Client: The site I am looking at on egg-white cystatin features a tryptophan, and my binder is a nanobody.

Target: EEGEGKLPGFPRPMNPNDPGVRRAARFGVYRYNNSSNDIFLFKESRITKAMVQVVRGLKYMLNVEIGRTVCDKRGHSNLDSCDFQKKKKLCYFEVWTIPWLQRVQVLLALCH

Starting binder: QVQLVESGGGLVQAGGSLRLSCTASGRTDSIEALAWFRQAPGKEREFLATVIWISGATYYMDSVKGRFTISRDKGKNTVYLQMDSLKPEDTAVYYCTAFVDLVTGKKYWGQGTQVTVSS

Predicted starting complex, target first:
């Protein structure tokens, strides 16, 4: 896929395995955990679709499966080391980053 | 680790033009975007423009849009800043920046090149 010559600001597909996509998905997960009533932390288990749009910064639009982990919210565990339980949820995240301001904002987190 | 070397700075009269260059070396495969910042005396460092490395998409701050153009040469790992219609207010040290994480903003800086615009 040739990137040069395409119009800026148009959403483009991105490899779900791209490290930036995974990092953006993790911010969506943080937002979900912060608002969830579950006593266990959730973690991204699978990113099924990723779109990225260059605006003032980058806007990531992600379809993410998240899974409940064995880590308690109040335990301050490293989420990367938390093993999965069985419960999963399907989420759509919109994450807006402005790298030159080192700002990350979750615009939308819809999970069911 | 990414190293960045800027060149092309100097003294120019108002209304003139300069072209800055920045060549990246080291772990250049980690670069997600290249950018230009500047810092005028007594002011904070200011973002100007970026080019996203994979797609070639560009973004400009309003203060320089229409006067400055960012471009790249992928074969040379080089980014350019063409600066036209220069004003004394553009006097600053110009820094090249390589973003290696566009989500968190992790980046490497060049040493900077001085641009002085005389009236």
């Amino acid at each position: 896929e040739e990137g040069e010559g395409k119009l800026p600001g148009f959403p483009r597909p991105m490899n779900p395995n791209d490290p930036g996509v995974r990092r953006a998905a993790r911010f969506g997960v943080y937002r979900y955990n912060n608002s969830s009533n579950d006593i266990f932390l959730f973690k991204e288990s699978r990113i099924t679709k990723a779109m990225v749009q260059v605006v003032r910064g980058l806007k990531y639009m992600l379809n993410v499966e998240i899974g409940r982990t064995v880590c308690d919210k109040r335990g301050h565990s490293n989420l990367d080391s938390c093993d999965f339980q069985k419960k999963k949820k399907l989420c759509y995240f919109e994450v807006w980053t402005i790298p030159w301001l080192q700002r990350v904002q979750v615009l939308l987190a819809l999970c069911h | 680790q990414v190293q960045l070397v800027e060149s092309g700075g100097g003294l120019v009269q108002a209304g003139g033009s300069l072209r800055l260059s920045c060549t990246a070396s080291g772990r250049t495969d980690s670069i997600e975007a290249l950018a230009w910042f500047r810092q005028a005396p007594g002011k904070e460092r200011e973002f100007l423009a970026t080019v996203i490395w994979i797609s070639g998409a560009t973004y400009y701050m309003d203060s320089v849009k229409g006067r400055f153009t960012i471009s790249r040469d992928k074969g040379k790992n080089t980014v350019y800043l063409q600066m036209d219609s220069l004003k004394p207010e553009d006097t600053a040290v110009y820094y090249c920046t390589a973003f290696v994480d566009l989500v968190t903003g992790k980046k490497y800086w060049g040493q900077g090149t001085q641009v002085t615009v005389s009236s």

How do they meet?

Consultant: All structures and binding effects here are computed by a model, not measured. Numbering runs sequentially along each chain, without an antibody scheme.

That tryptophan, target W100, lies against the binder's framework F37 and F47, CDR2 Y59 and CDR3 F99. Further along CDR3, L102 rests on target L58 and P99, while V103 fits between the target's G20–F27 helix and its strand residues Y60 and T97. Binder E32 and D101 form salt bridges with target R23. Each mutant is compared with the template, the best design so far.

Client: What does S55F+L102F do?

Consultant: Predicted affinity falls sharply. In CDR2, S55 only grazes target R12, but L102 combines its packing with a backbone hydrogen bond to target T97. The mutant has no reliable placement. A rigid ring may not fit the leucine's space, though the mutations cannot be judged separately.

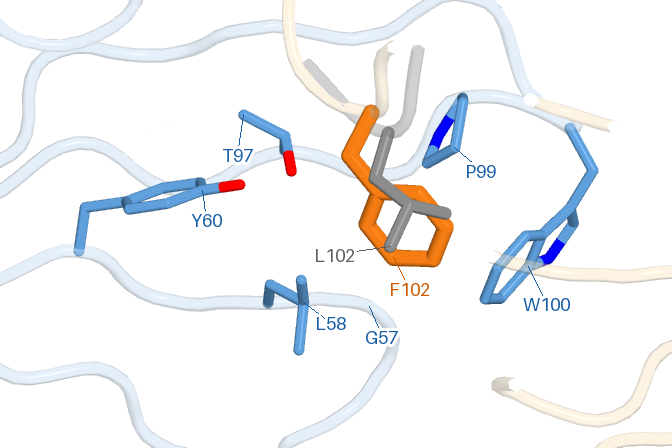
L102F beside target L58, T97 and P99, with the old side chain gray, the new one orange and target residues blue. Dashes in these pictures mark polar contacts in a single prediction; the description keeps to bonds found in a majority of the models.

Client: And K107N, in CDR3?

Consultant: It is predicted to be neutral, so the template stays. The lysine brushes target Q102, and the asparagine has no lasting contact. Elsewhere, backbone hydrogen bonds appear to target T97 and Q102 while packing on target V54 and T97 is lost, changes that may offset each other.

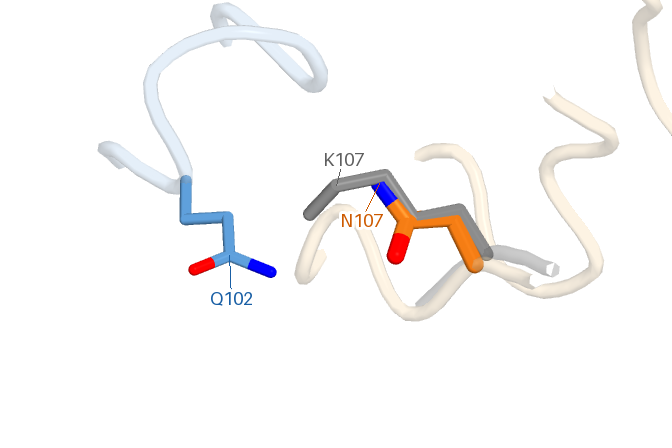
K107N beside target Q102.

Client: What about S55G?

Consultant: This mutant is more likely to bind, by the model, and becomes the template. Glycine, like serine, hardly reaches target R12, while binder V103 trades packing on target T97 for a backbone hydrogen bond. Glycine's flexibility may help CDR2 settle, but the local contacts don't explain the gain.

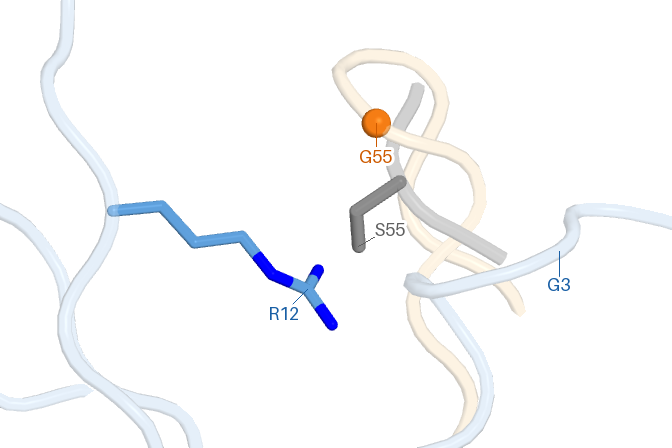
S55G near target G3 and R12.

Client: How does G56N+D101G fare?

Consultant: It is predicted to be strongly deleterious. Binder G56 has no stable partner, whereas D101 both leans on target R23 and pairs with its charge. Losing that acid is the likelier cause, but the mutations come together and the model finds no convincing complex.

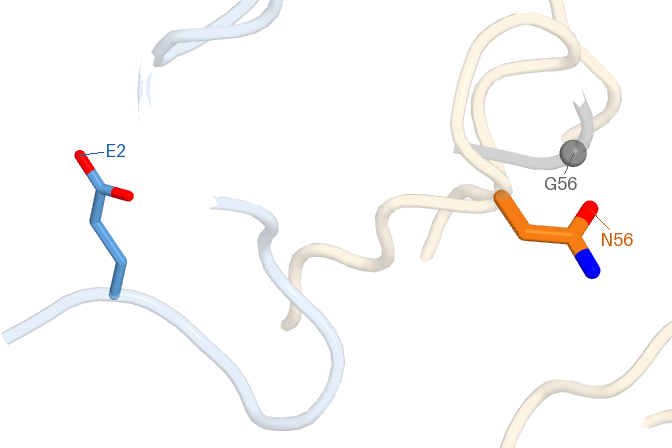
G56N near target E2.

Client: What happens with V103L, in CDR3?

Consultant: The modelled interaction gets weaker. Leucine keeps the valine's contacts with target R23, A24, F27 and V104 and adds packing on T97, but loses target G20 and Y60. Both side chains are hydrophobic, so shape probably matters: the shorter valine seems to sit better between helix and strands.

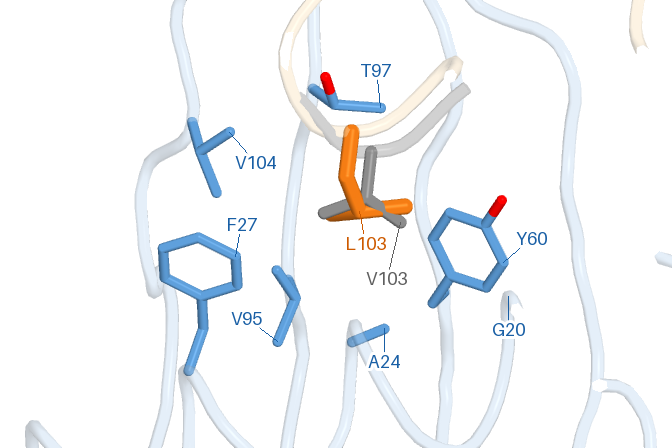
V103L among target G20, A24, F27, Y60 and T97.

Client: And Y59K, in CDR2?

Consultant: The mutant is far less likely to bind, by the model, and its position on the target is uncertain. The template's tyrosine spreads across target V54, V55, R56 and W100. Lysine lacks that flat surface and would bring a positive charge near target R56, either of which could account for the loss.

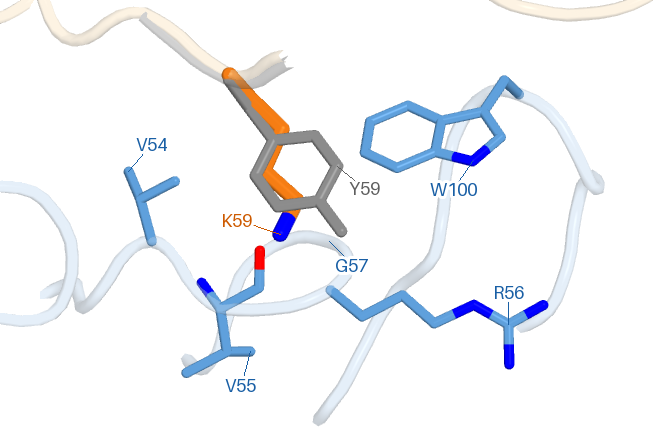
Y59K laid onto the earlier design's pose, with target V54, V55, R56 and W100.

Client: What comes of F99I+D101Y, both in CDR3?

Consultant: Predicted affinity falls steeply, leaving no dependable structure. Binder F99 normally covers target P99 and W100, and D101 pairs with target R23. The mutant gives up both that ring and that charge, and either loss might be responsible.

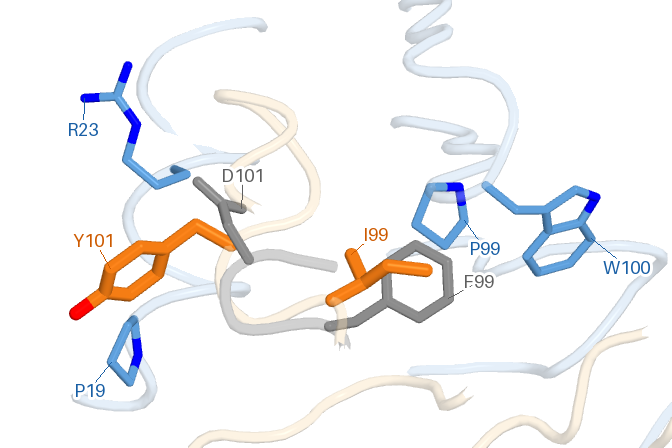
F99I+D101Y with target R23, P99 and W100.

Client: And F99W?

Consultant: It is predicted to be very harmful. Phenylalanine lies against target P99 and W100, but with tryptophan the model cannot settle on a binding position. Being aromatic is apparently not enough, and the larger ring may crowd this space.

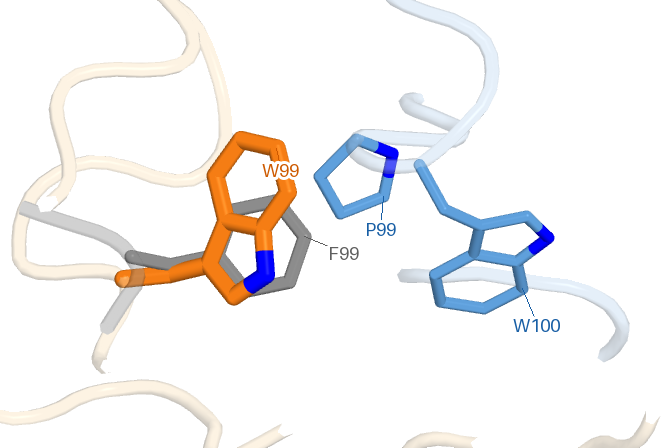
F99W beside target P99 and W100.

Client: What does G56H do in CDR2?

Consultant: It is predicted to be beneficial and joins S55G in the template. Neither glycine nor histidine touches the target steadily. Binder V103 returns from hydrogen bonding with target T97 to packing on it, and binder I52 loses its packing on target L58. None of this clearly explains the improvement.

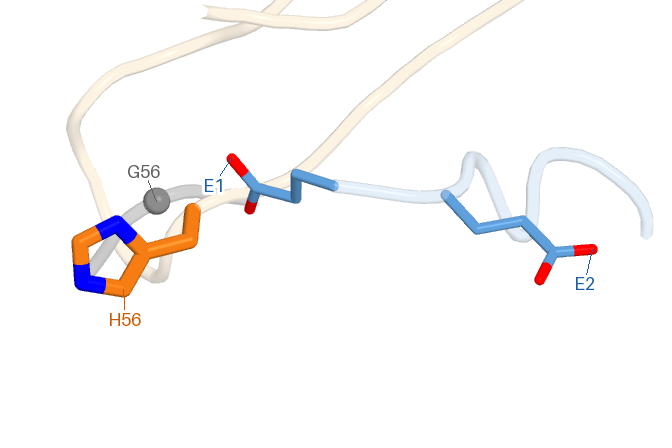
G56H near target E1 and E2.

Client: How about G55D?

Consultant: Predicted affinity falls. Where glycine only skims target R12, aspartate packs against it and forms a salt bridge. That pairing may not repay the cost of stripping water from the charges and restricting the loop. An added contact need not improve a design.

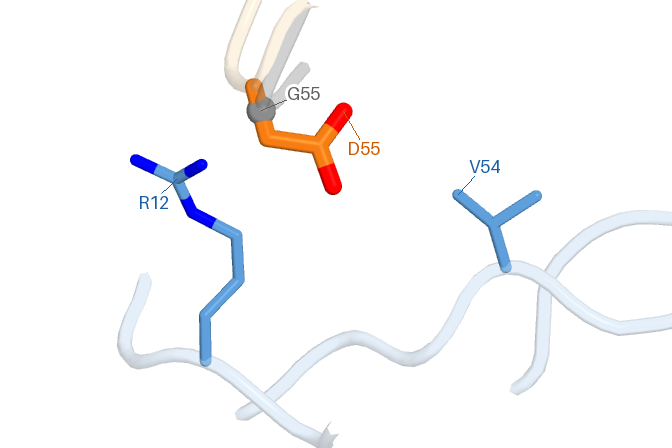
G55D with target R12 and V54.

Client: And G105D, in CDR3?

Consultant: The modelled interaction gets much weaker. The glycine sits just within reach of target P99 and Q102, and the aspartate mutant cannot be placed with confidence. The loop may need glycine's small size or backbone freedom here, even though it makes little contact.

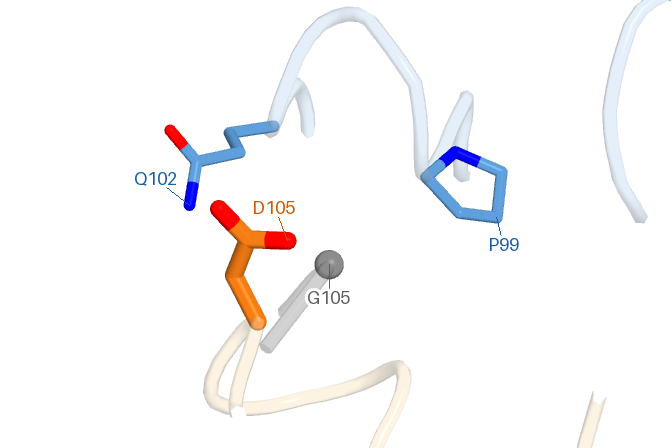
G105D laid onto the earlier design's pose, beside target P99 and Q102.

Client: What is the result of G55F+K107R?

Consultant: Predicted affinity rises, and both mutations enter the template alongside H56. The old residues only graze the target. Now F55 packs against target R12, M14 and V52, while R107 lies along target Q102 and hydrogen bonds to the backbone of target P99. The ring plausibly suits the nonpolar parts of those strand residues, and arginine offers more reach than lysine, but neither earns the credit alone. Since F55 is acceptable here, L102F looks the likelier problem in S55F+L102F, although the backgrounds differ.

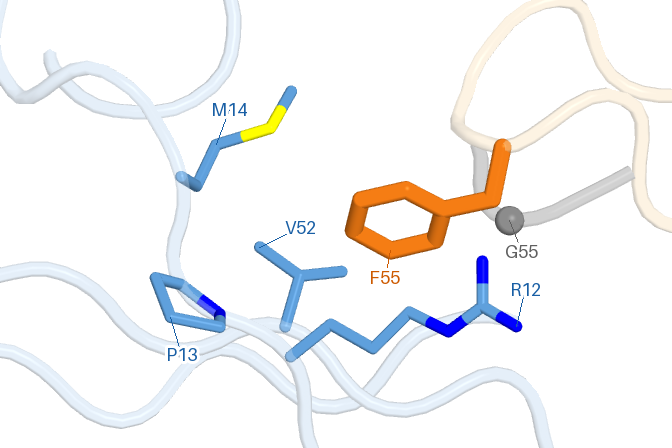
G55F with target R12, P13, M14 and V52.

Client: What about V103W?

Consultant: It is predicted to be highly deleterious. Tryptophan keeps most of the valine's partners, losing target G20 and gaining target V104, but the binder shifts. Target R23 loses its salt bridge with binder E32 and its packing with D101, and binder I54 leaves target M14. New backbone hydrogen bonds to target R12, T97 and Q102 do not compensate. As with leucine, the side chain seems too large.

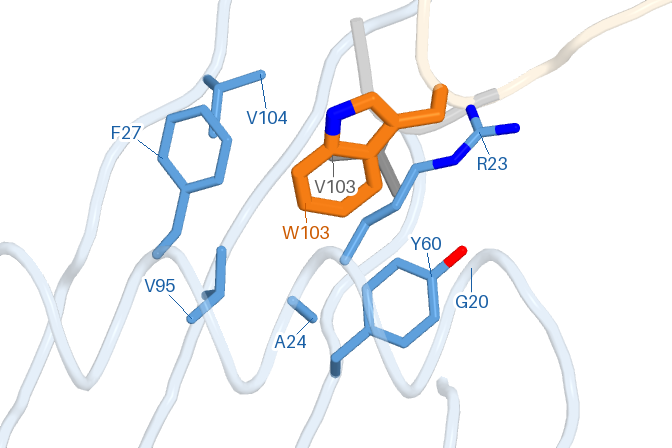
V103W among target G20, R23, A24, F27 and Y60.

Client: And Y59G+D101K?

Consultant: By the model, this mutant is much less likely to bind, and no trustworthy arrangement emerges. Glycine removes the ring that covers target V55, R56 and W100, while lysine replaces the acid facing target R23 with a like charge. Both could hurt, in unknown proportions.

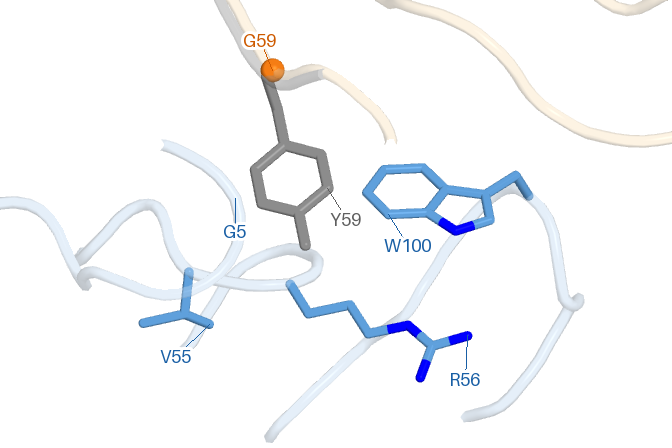
Y59G laid onto the earlier design's pose, with target V55, R56 and W100.

Client: How does F99I+R107K turn out?

Consultant: Predicted affinity falls a long way. Isoleucine still meets target P99 but no longer W100, although binder T50 now packs on that tryptophan. Lysine loses the arginine's hydrogen bond to target P99 and only brushes Q102. Both mutations thin the contacts on the same stretch of target, so neither can be singled out.

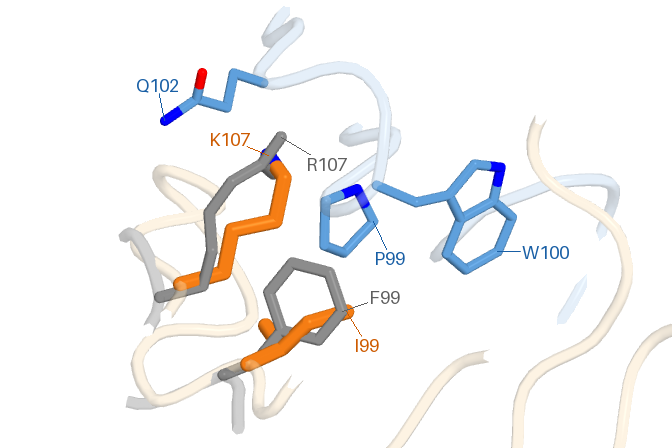
F99I+R107K beside target P99, W100 and Q102.

Client: What does E32R do in CDR1?

Consultant: It is predicted to be harmful. The glutamate's salt bridge with target R23 gives way to one between the new arginine and target D18. The exchange seems unequal, perhaps because it brings a positive charge near target R23 while removing a partner.

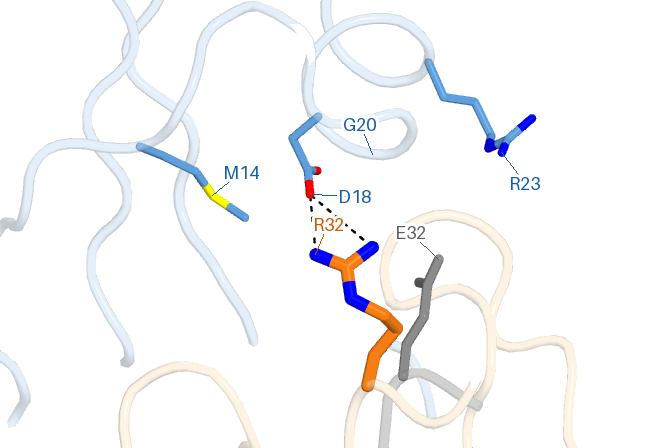
E32R near target D18 and R23.

Client: And A57H, in CDR2?

Consultant: The modelled interaction gets weaker. Alanine makes only light contact with target V54, whereas histidine packs against it. The contacts give no clear reason, though a larger, polar ring may be a poor match for the valine.

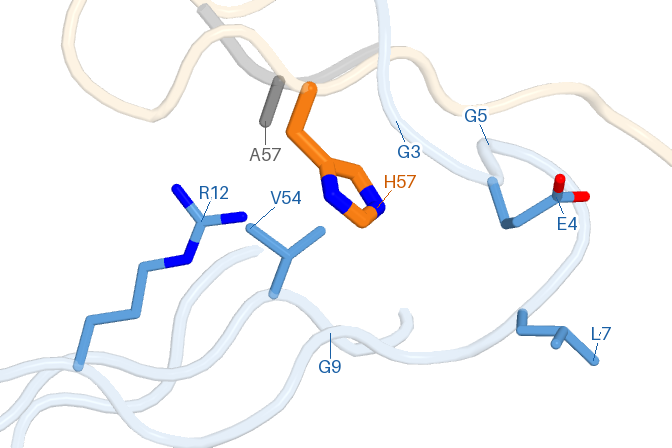
A57H near target G5, L7, R12 and V54.

Client: Which design comes out best overall?

Consultant: The one carrying S55F+G56H+K107R relative to the start. Its predicted affinity is far higher, and its interface is modelled with confidence.

Final binder: QVQLVESGGGLVQAGGSLRLSCTASGRTDSIEALAWFRQAPGKEREFLATVIWIFHATYYMDSVKGRFTISRDKGKNTVYLQMDSLKPEDTAVYYCTAFVDLVTGKRYWGQGTQVTVSS

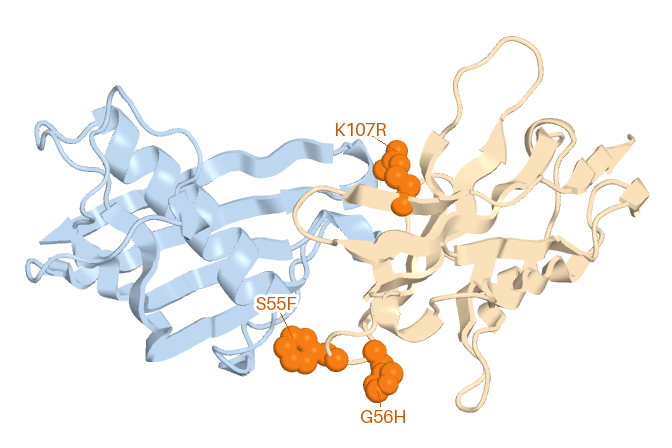
The final complex, with the target pale blue, the binder pale orange and side chains that differ from the start as orange spheres.

Client: So what does this target want from a binder?

Consultant: The predictions favor aromatic rings around target W100, supplied by binder F37, F47, Y59 and F99, although the framework pair is untested. They favor acids at binder 32 and 101 facing target R23, leucine at 102 against target L58 and P99, a compact valine at 103 between helix and strands, and glycine at 105. Around that core, they favor binder F55 over target R12, M14 and V52 together with binder R107 reaching the backbone of target P99. Binder H56 also helps in the model, for unclear reasons.

They argue against extra bulk at binder 57, 99, 103 and probably 102, positive charge at 32, 59 and probably 101, and aspartate at 55 or 105. In these predictions, a side chain that fits the existing arrangement counts for more than one that merely adds a contact.